Interviewer: The target is a bacterial TNase-like domain-containing protein, possibly one domain of it, with this sequence: MVVAALLPLGASAATGSVTGKVIHIVDGDTFDVLDDAHVTHRIRVSCMDTPEKGQAFYRRAKDSLADLISGQMVMVEYYKDDRYRRHIGEVNGLDLCLKMIESGMAWHNRPYERELKPGRADELAAAEISAKANRAGLWADPDPLAPWLLRRQQREGKHQSRP

The starting design is a 69-residue minibinder: QPSVPLSPEEIERLQRELEALKRQRQEARERRDEAEKYADSGPNAAIEDELDEIQSQITHVLILLVMSQ

In silico complex, binder last:
Amino acid sequence: MVVAALLPLGASAATGSVTGKVIHIVDGDTFDVLDDAHVTHRIRVSCMDTPEKGQAFYRRAKDSLADLISGQMVMVEYYKDDRYRRHIGEVNGLDLCLKMIESGMAWHNRPYERELKPGRADELAAAEISAKANRAGLWADPDPLAPWLLRRQQREGKHQSRP
Amino acid sequence: QPSVPLSPEEIERLQRELEALKRQRQEARERRDEAEKYADSGPNAAIEDELDEIQSQITHVLILLVMSQ
Repeated sequence: MVVAALLPLGASAATGSVTGKVIHIVDGDTFDVLDDAHVTHRIRVSCMDTPEKGQAFYRRAKDSLADLISGQMVMVEYYKDDRYRRHIGEVNGLDLCLKMIESGMAWHNRPYERELKPGRADELAAAEISAKANRAGLWADPDPLAPWLLRRQQREGKHQSRP
Repeated sequence: QPSVPLSPEEIERLQRELEALKRQRQEARERRDEAEKYADSGPNAAIEDELDEIQSQITHVLILLVMSQ
């Protein structure tokens, strides 16, 4: 059972769910689900981070997610929406994070999971270590720029040489 | 958006079209992967545009299949 440790005993970790068909892959960690009321929901997978547009492996990570989930009926459990109107969550019954991280198509998104379930975080960390050791996917580069570091560099500006 | 059920024949046609689009996508991915072996200046824009168009067509077919219910 995946339960957010910050919730009271007996409360659900998820704040909502959506069931529908995966009709569009936005990028390697984001996809769209069309439900039976014909409403489209954008899902951001919580436990992984994939290359940004313009980074190496951006398209390959997107292809990998498509191969795993495109066209399938899924149930997504989510615990919040972000400022971009995306449901932040995971697909019930299909561990996208483990599969994508094992194949070297995603990083473990550690900042959001360090405090929750050590067994889950440990599992994803081990998958990342294994992918690095096998030089799987993005780990063929010995020092790939992580997307959160790229986003940080972009916030701090492009011209950093000011001794 | 009209909610008109598709005939079984039209559903089957859409399913065949989806499989053909997936095959086209796989073939384009293989051409992209081959082009990237020669790591010249980044992604081939023409192949990326082709993949984007195929993905758009796949999405359209999937929407029609969902809305046919």

Where do they meet?

Designer: All structures and outcomes here are computed from a modeled interface, not measured. The binder's first helix, the following loop and the start of its second helix face a charged target helix bearing R59, R60, D63 and D67. The far end of the binder's second helix lies across target strands, around K21, I23, H24 and L34.

Interviewer: The starting design is our incumbent, the one to beat. The first mutant has R25->N, R32->N, E48->Y and T59->I. What do those residues touch?

Designer: Binder R25 grazes target A66 and D67, R32 and E48 form salt bridges with target D63 and R59 respectively, and T59 hydrogen-bonds to target H24 and the I23 backbone. The mutant underperforms in silico and cannot be placed reliably. Lost polar pairings may be responsible, but no mutation can be singled out.

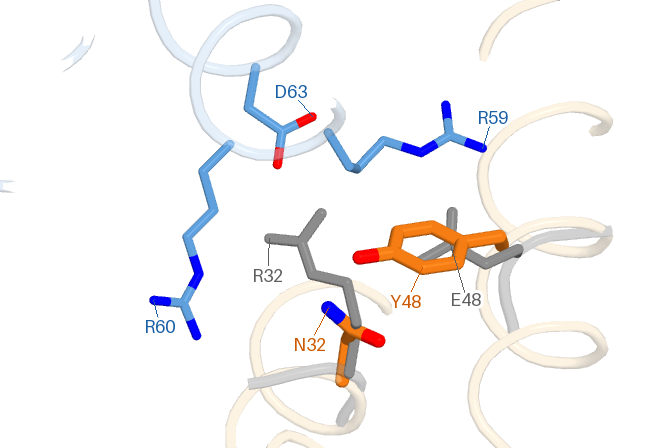
E48->Y and R32->N are overlaid on the incumbent's pose near target R59, R60 and D63, with old side chains gray, new ones orange and target residues blue. Dashes in these pictures mark polar contacts in a single prediction; the description keeps to bonds found in a majority of the models.

Interviewer: What about K22->E, in the first helix?

Designer: Binder K22 has no stable contact with the target. The mutation is predicted to be helpful, and this mutant becomes the incumbent. The glutamate finds no steady partner either. Binder E48 now rests against target R59, but the contacts don't clearly explain the gain.

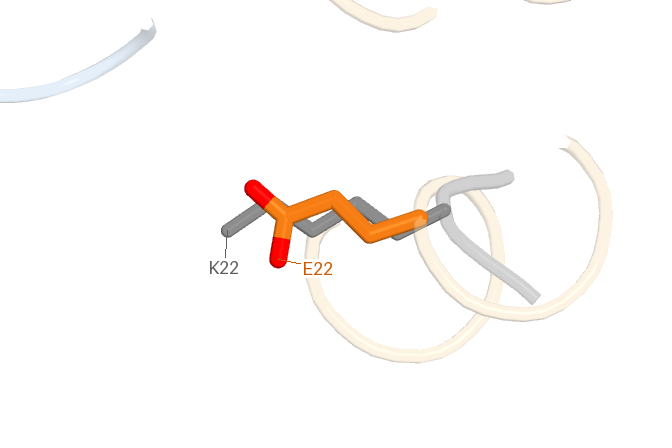
K22->E is shown with no target residue near enough to draw.

Interviewer: How do R29->H, D33->E, E36->D and L62->R fare together?

Designer: Binder R29 pairs with target D63 and D67, D33 with target R60, and E36 with target R59 and R60. Binder L62 lies against target K21, I23 and G71. Predicted binding is far weaker, with no dependable pose. Putting a charge in leucine's nonpolar seat could be costly, though the other mutations may contribute.

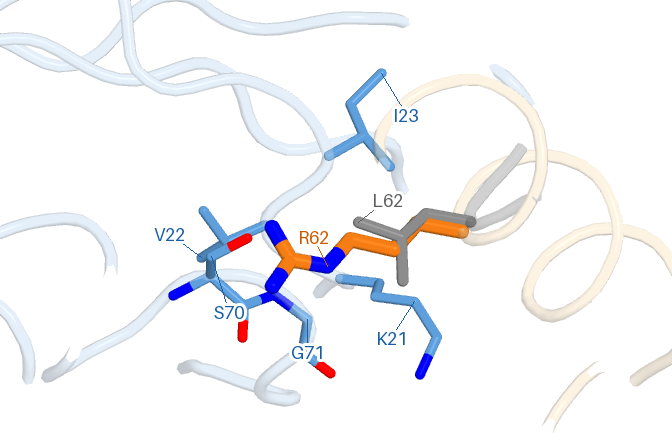
L62->R is overlaid on the incumbent's pose beside target K21, V22, I23, S70 and G71.

Interviewer: And R29->D, E36->A, P43->V and E48->R?

Designer: Binder R29 and E36 hold those same salt bridges, while P43 and E48 touch target R59, the glutamate pairing with its charge. This mutant underperforms badly in silico, and its placement is uncertain. Both charge reversals would put like charges together, a plausible cause that this combination can't isolate.

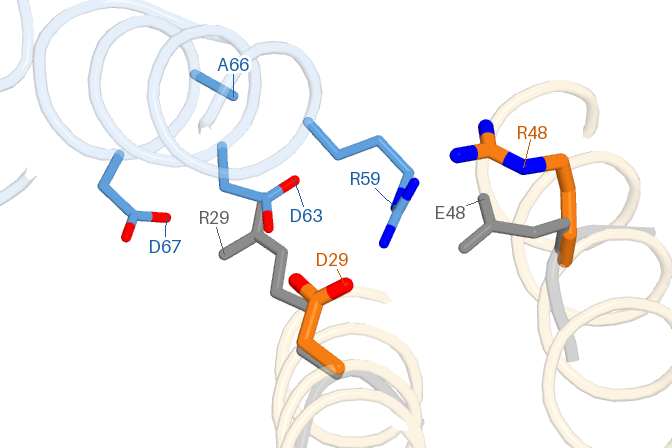
R29->D and E48->R are overlaid on the incumbent's pose near target R59, D63, A66 and D67.

Interviewer: What happens with S3->P, V4->I, E12->D and Q55->Y?

Designer: None of the old residues touches the target steadily. The mutant outperforms the incumbent in silico, so all four mutations carry forward. Only Y55, on the binder's second helix, gains contacts, lying against target K62 and A66 and hydrogen-bonding to D63. Tyrosine offers a broad ring and a polar tip, which suit that mixed surface, but the gain belongs to the set as a whole.

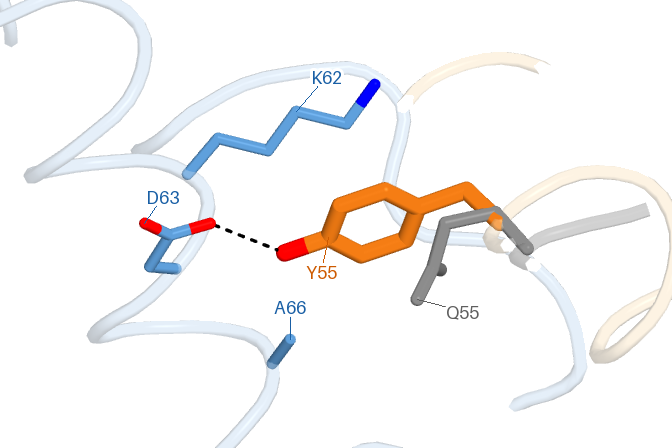
Q55->Y is shown with target K62, D63 and A66.

Interviewer: Suppose E36->D comes alone.

Designer: Binder E36 reaches from the loop to form a salt bridge with target R60. Shortening it is predicted to be harmless, though no improvement, and the incumbent stays. Aspartate keeps the bridge, suggesting that either acid has enough reach.

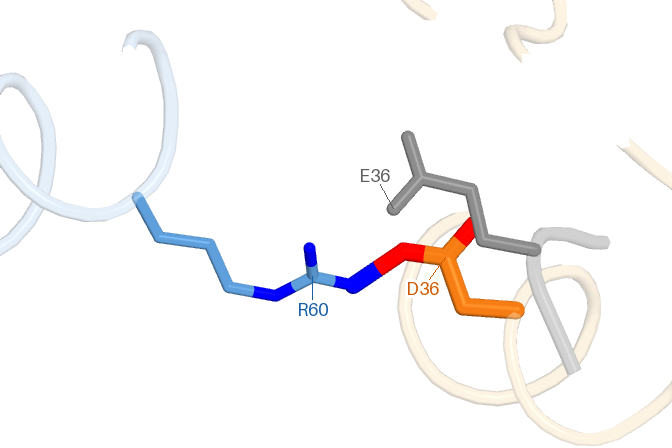
E36->D is shown beside target R60.

Interviewer: What does D52->W do?

Designer: Binder D52, on the second helix, pairs with target R59. The mutant is predicted to bind more weakly. Tryptophan makes no lasting contact, so it apparently gives up a salt bridge and gets nothing for its bulk.

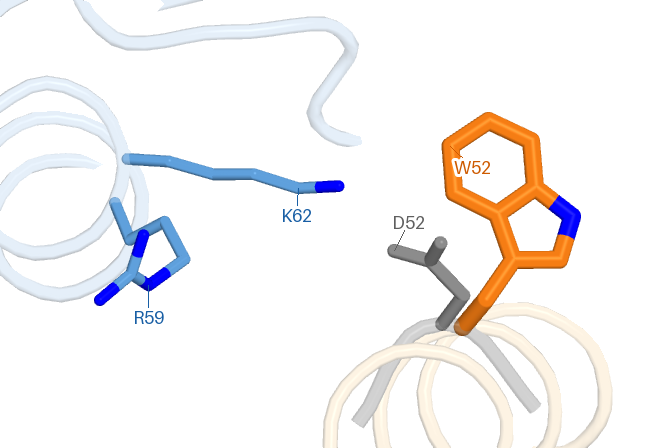
D52->W is shown with target R59 and K62.

Interviewer: And L62->F, on the same helix?

Designer: In this incumbent, binder L62 nestles against target I23 and G71. The mutation is predicted to be harmful. Phenylalanine keeps those neighbors and adds target K21 and S70, but binder I63 loses touch with target L34. The larger ring may disturb the fit next door, so touching more residues need not help.

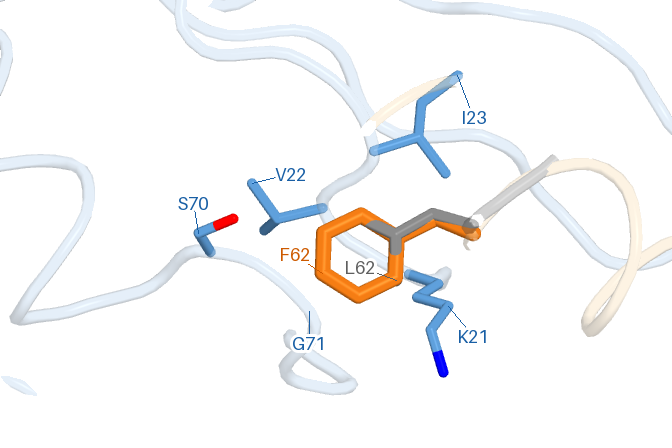
L62->F is shown among target K21, V22, I23, S70 and G71.

Interviewer: Back in the loop, what about E36->Y?

Designer: That replaces the acid paired with target R60, and the mutant underperforms by a wide margin in silico. Tyrosine finds no stable partner. Since aspartate is tolerated here, the negative charge seems to be what matters.

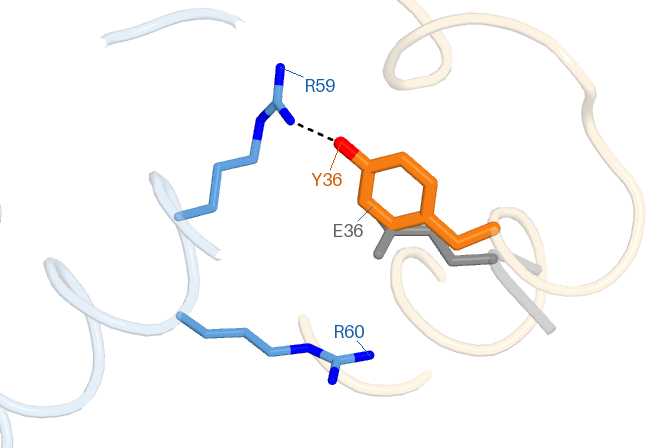
E36->Y is shown near target R59 and R60.

Interviewer: How does R29->Y compare?

Designer: Binder R29 leans on target D63 and forms salt bridges with it and D67. Predicted binding is about the same, so the incumbent remains. Tyrosine still touches target D63 and hydrogen-bonds to D67, which also picks up binder R25 and Q26. Those contacts may offset the lost bridges and a lost hydrogen bond between binder T59 and target H24.

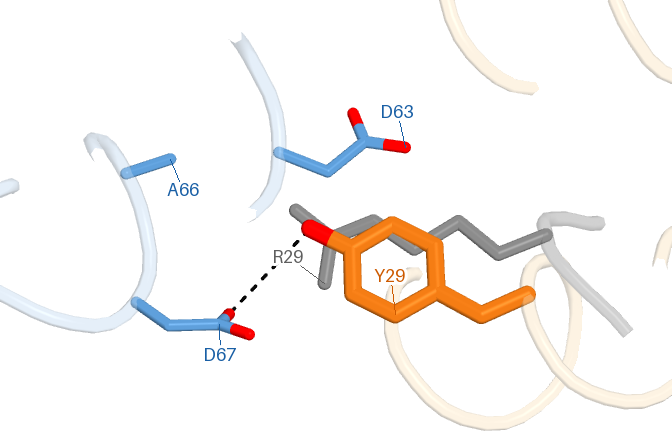
R29->Y is shown with target D63, A66 and D67.

Interviewer: What comes of D33->K?

Designer: Binder D33 has a salt bridge with target R60. The mutant is predicted to bind more tightly and takes over as incumbent. The lysine only brushes that arginine, but target D67 gains a salt bridge from binder R25 and a hydrogen bond from binder Q26. The benefit may be indirect, through the first helix, even though binder E22 now sits near the like charge of target D67.

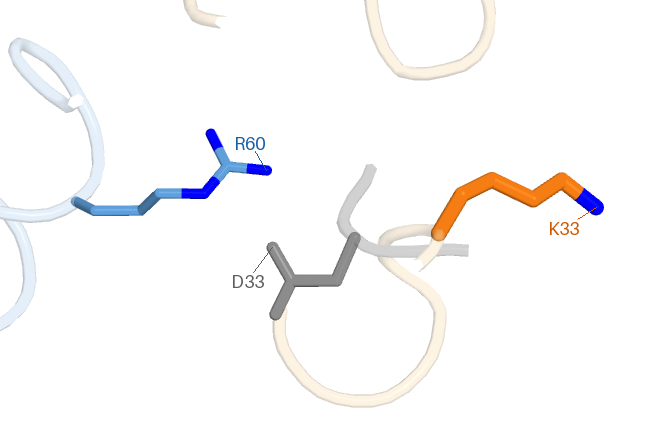
D33->K is shown beside target R60.

Interviewer: And E48->R by itself?

Designer: Binder E48 now touches target R59 without a salt bridge. The mutation is predicted to be very harmful. The new arginine keeps that contact but brings positive charges together, and the binder's loop loses its K37 contact with target F57 and its D40 bridge to target R59. Repulsion is a likely contributor.

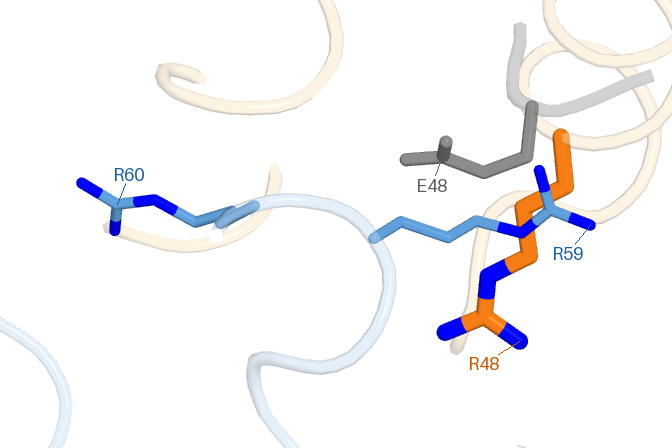
E48->R is shown with target R59 and R60.

Interviewer: Take P3->E, E36->D, Y38->R and E48->M together.

Designer: Binder P3 touches target H38, E36 has a backbone hydrogen bond with target R60, Y38 skims target A56, and E48 rests on target R59. The mutant is predicted to bind far more weakly. Binder E3 and R38 have no steady contacts, although D36 bridges to target R60, and M48 touches target R59 with a backbone hydrogen bond. The aspartate is harmless in an earlier incumbent, which hints at the other mutations without settling the cause.

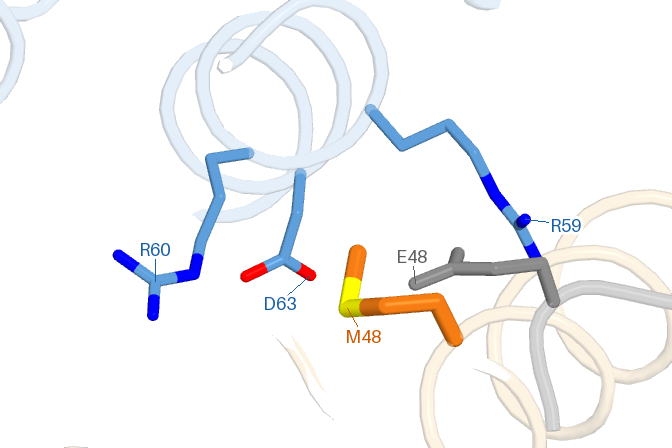
E48->M is shown near target R59, R60 and D63.

Interviewer: What about V66->R, near the binder's end?

Designer: The valine sits against target K21 and L34. In silico the mutant underperforms severely, and no trustworthy pose emerges. A long, positive side chain probably fits poorly where a compact, nonpolar one meets a leucine and a lysine.

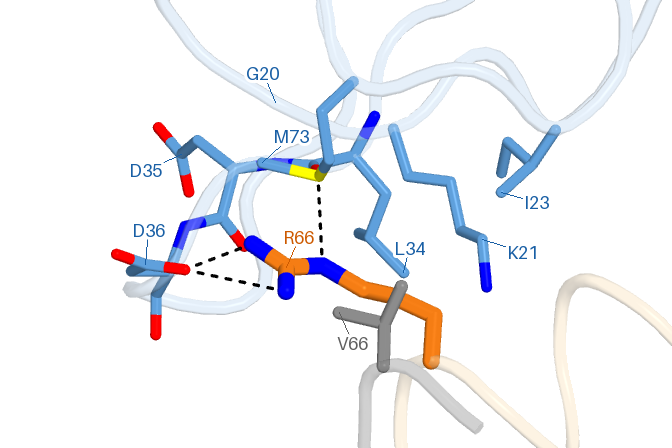
V66->R is shown with nearby target residues including K21, I23, L34 and D35.

Interviewer: How about R29->W?

Designer: Binder R29 still bridges target D63 and D67. Weaker binding is predicted. Tryptophan touches target D63, A66 and D67 and hydrogen-bonds to D63, but the pose shifts, and binder R25 and Q26 let go of target D67. Because tyrosine is tolerated in an earlier incumbent, the trouble may be this ring's greater size.

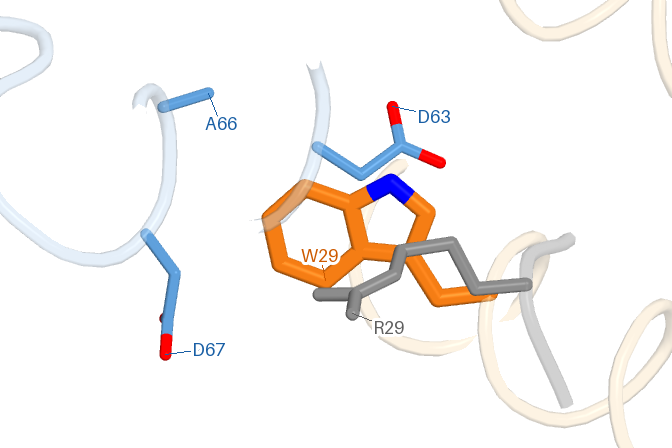
R29->W is shown with target D63, A66 and D67.

Interviewer: And the combination K33->Q, D52->W, T59->W and I63->M?

Designer: Binder K33 grazes target R60, and D52 pairs with target R59. Binder T59 touches target I23 and hydrogen-bonds to its backbone, while I63 contacts target I23 and L34. The set is predicted to be very harmful, leaving the pose unresolved. D52->W already underperforms alone, and tryptophan may crowd the threonine's site, but their shares are unknown.

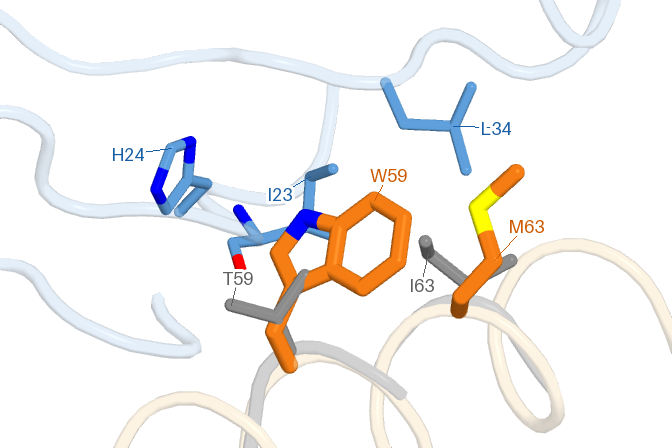
T59->W and I63->M are overlaid on the incumbent's pose beside target I23, H24 and L34.

Interviewer: What does V66->E give?

Designer: It replaces the valine lying against target K21 and L34, and predicted binding is much weaker. Glutamate keeps both contacts and even forms a salt bridge with that lysine. With arginine also faring poorly, the position seems to favor a small nonpolar residue, perhaps because shielding a charge from water costs more than the bridge repays.

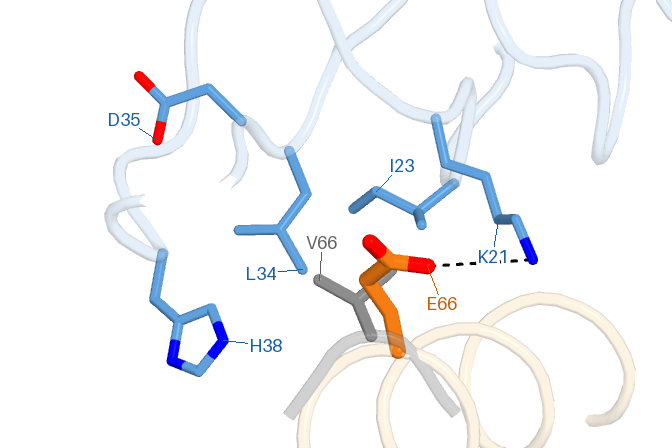
V66->E is shown among target K21, I23, L34, D35 and H38.

Interviewer: And E34->R, in the loop?

Designer: Binder E34 makes only glancing contact with target R60. The reversal is predicted to be harmless, with no gain to displace the incumbent. Arginine has no steady partner, which suggests a peripheral position. Binder K37 and D40 lose their holds on target F57 and R59 at little apparent cost.

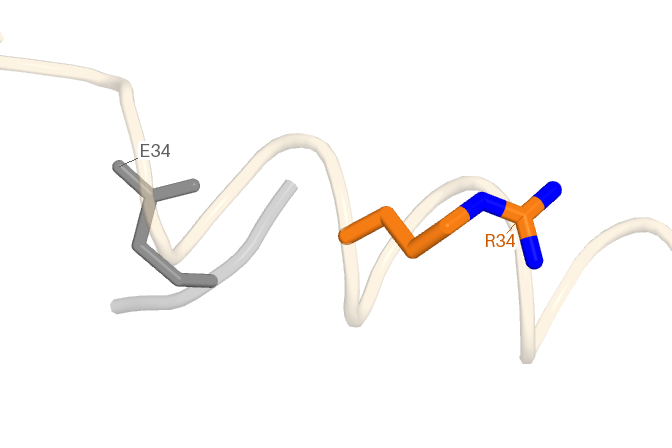
E34->R is shown with the old binder overlaid on the new pose and no target residue near enough to draw.

Interviewer: How does R25->Q fare?

Designer: Binder R25 now forms a salt bridge with target D67. The mutant underperforms heavily in silico. Glutamine makes no stable contact, so the missing charge pair is the likely cause. The binder's K37 contact and D40 bridge also go, but E34->R loses those without a penalty.

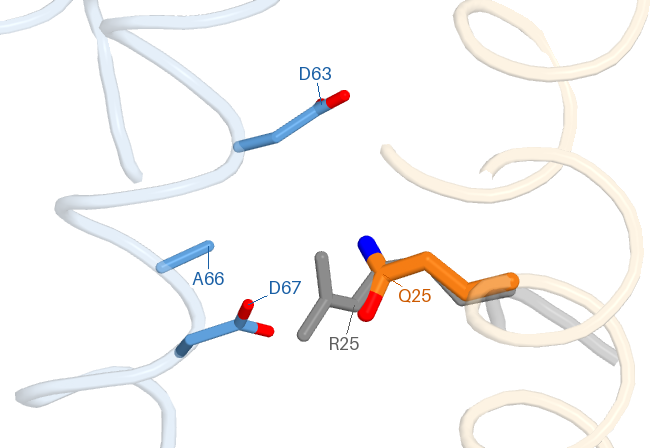
R25->Q is shown with target D63, A66 and D67.

Interviewer: Which design comes out best overall?

Designer: The incumbent carrying S3->P, V4->I, E12->D, K22->E, D33->K and Q55->Y. It is predicted to bind far more tightly than the start, with a confidently modeled interface. Its sequence is: QPPIPLSPEEIDRLQRELEALERQRQEARERRKEAEKYADSGPNAAIEDELDEIYSQITHVLILLVMSQ

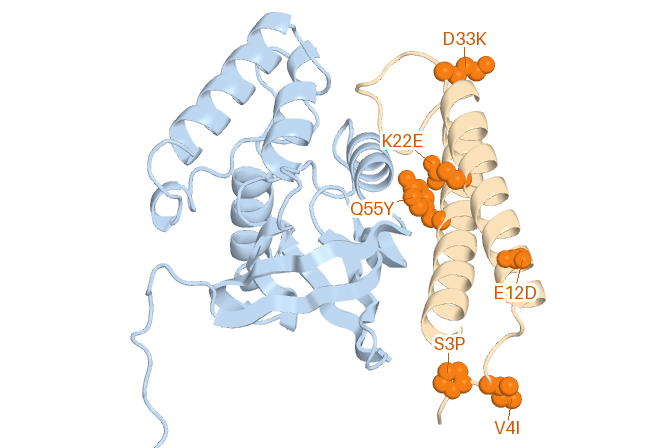
The whole final complex is shown with the target pale blue, the binder pale orange and side chains that differ from the start as orange spheres.

Interviewer: So what does this target want from a binder?

Designer: Along the target's helix, the predictions favor matched charges. Binder R25, R29 and R32 meet the acidic patch of target D63 and D67, with tyrosine a tolerated substitute at binder position 29. Acids at binder positions 36, 48 and 52 suit target R59 and R60, although position 33 does better with lysine than aspartate. Binder Y55 covers target K62 and A66, but its benefit is never isolated.

Over the target's strands, the favored design keeps binder T59 bonded to the target's I23 backbone, and modest nonpolar side chains at binder positions 62, 63 and 66 against target I23 and L34. On the binder, the predictions argue against either charge at 66, arginine at 48, glutamine at 25, tryptophan at 29, and aromatic replacements at 36, 52 and 62.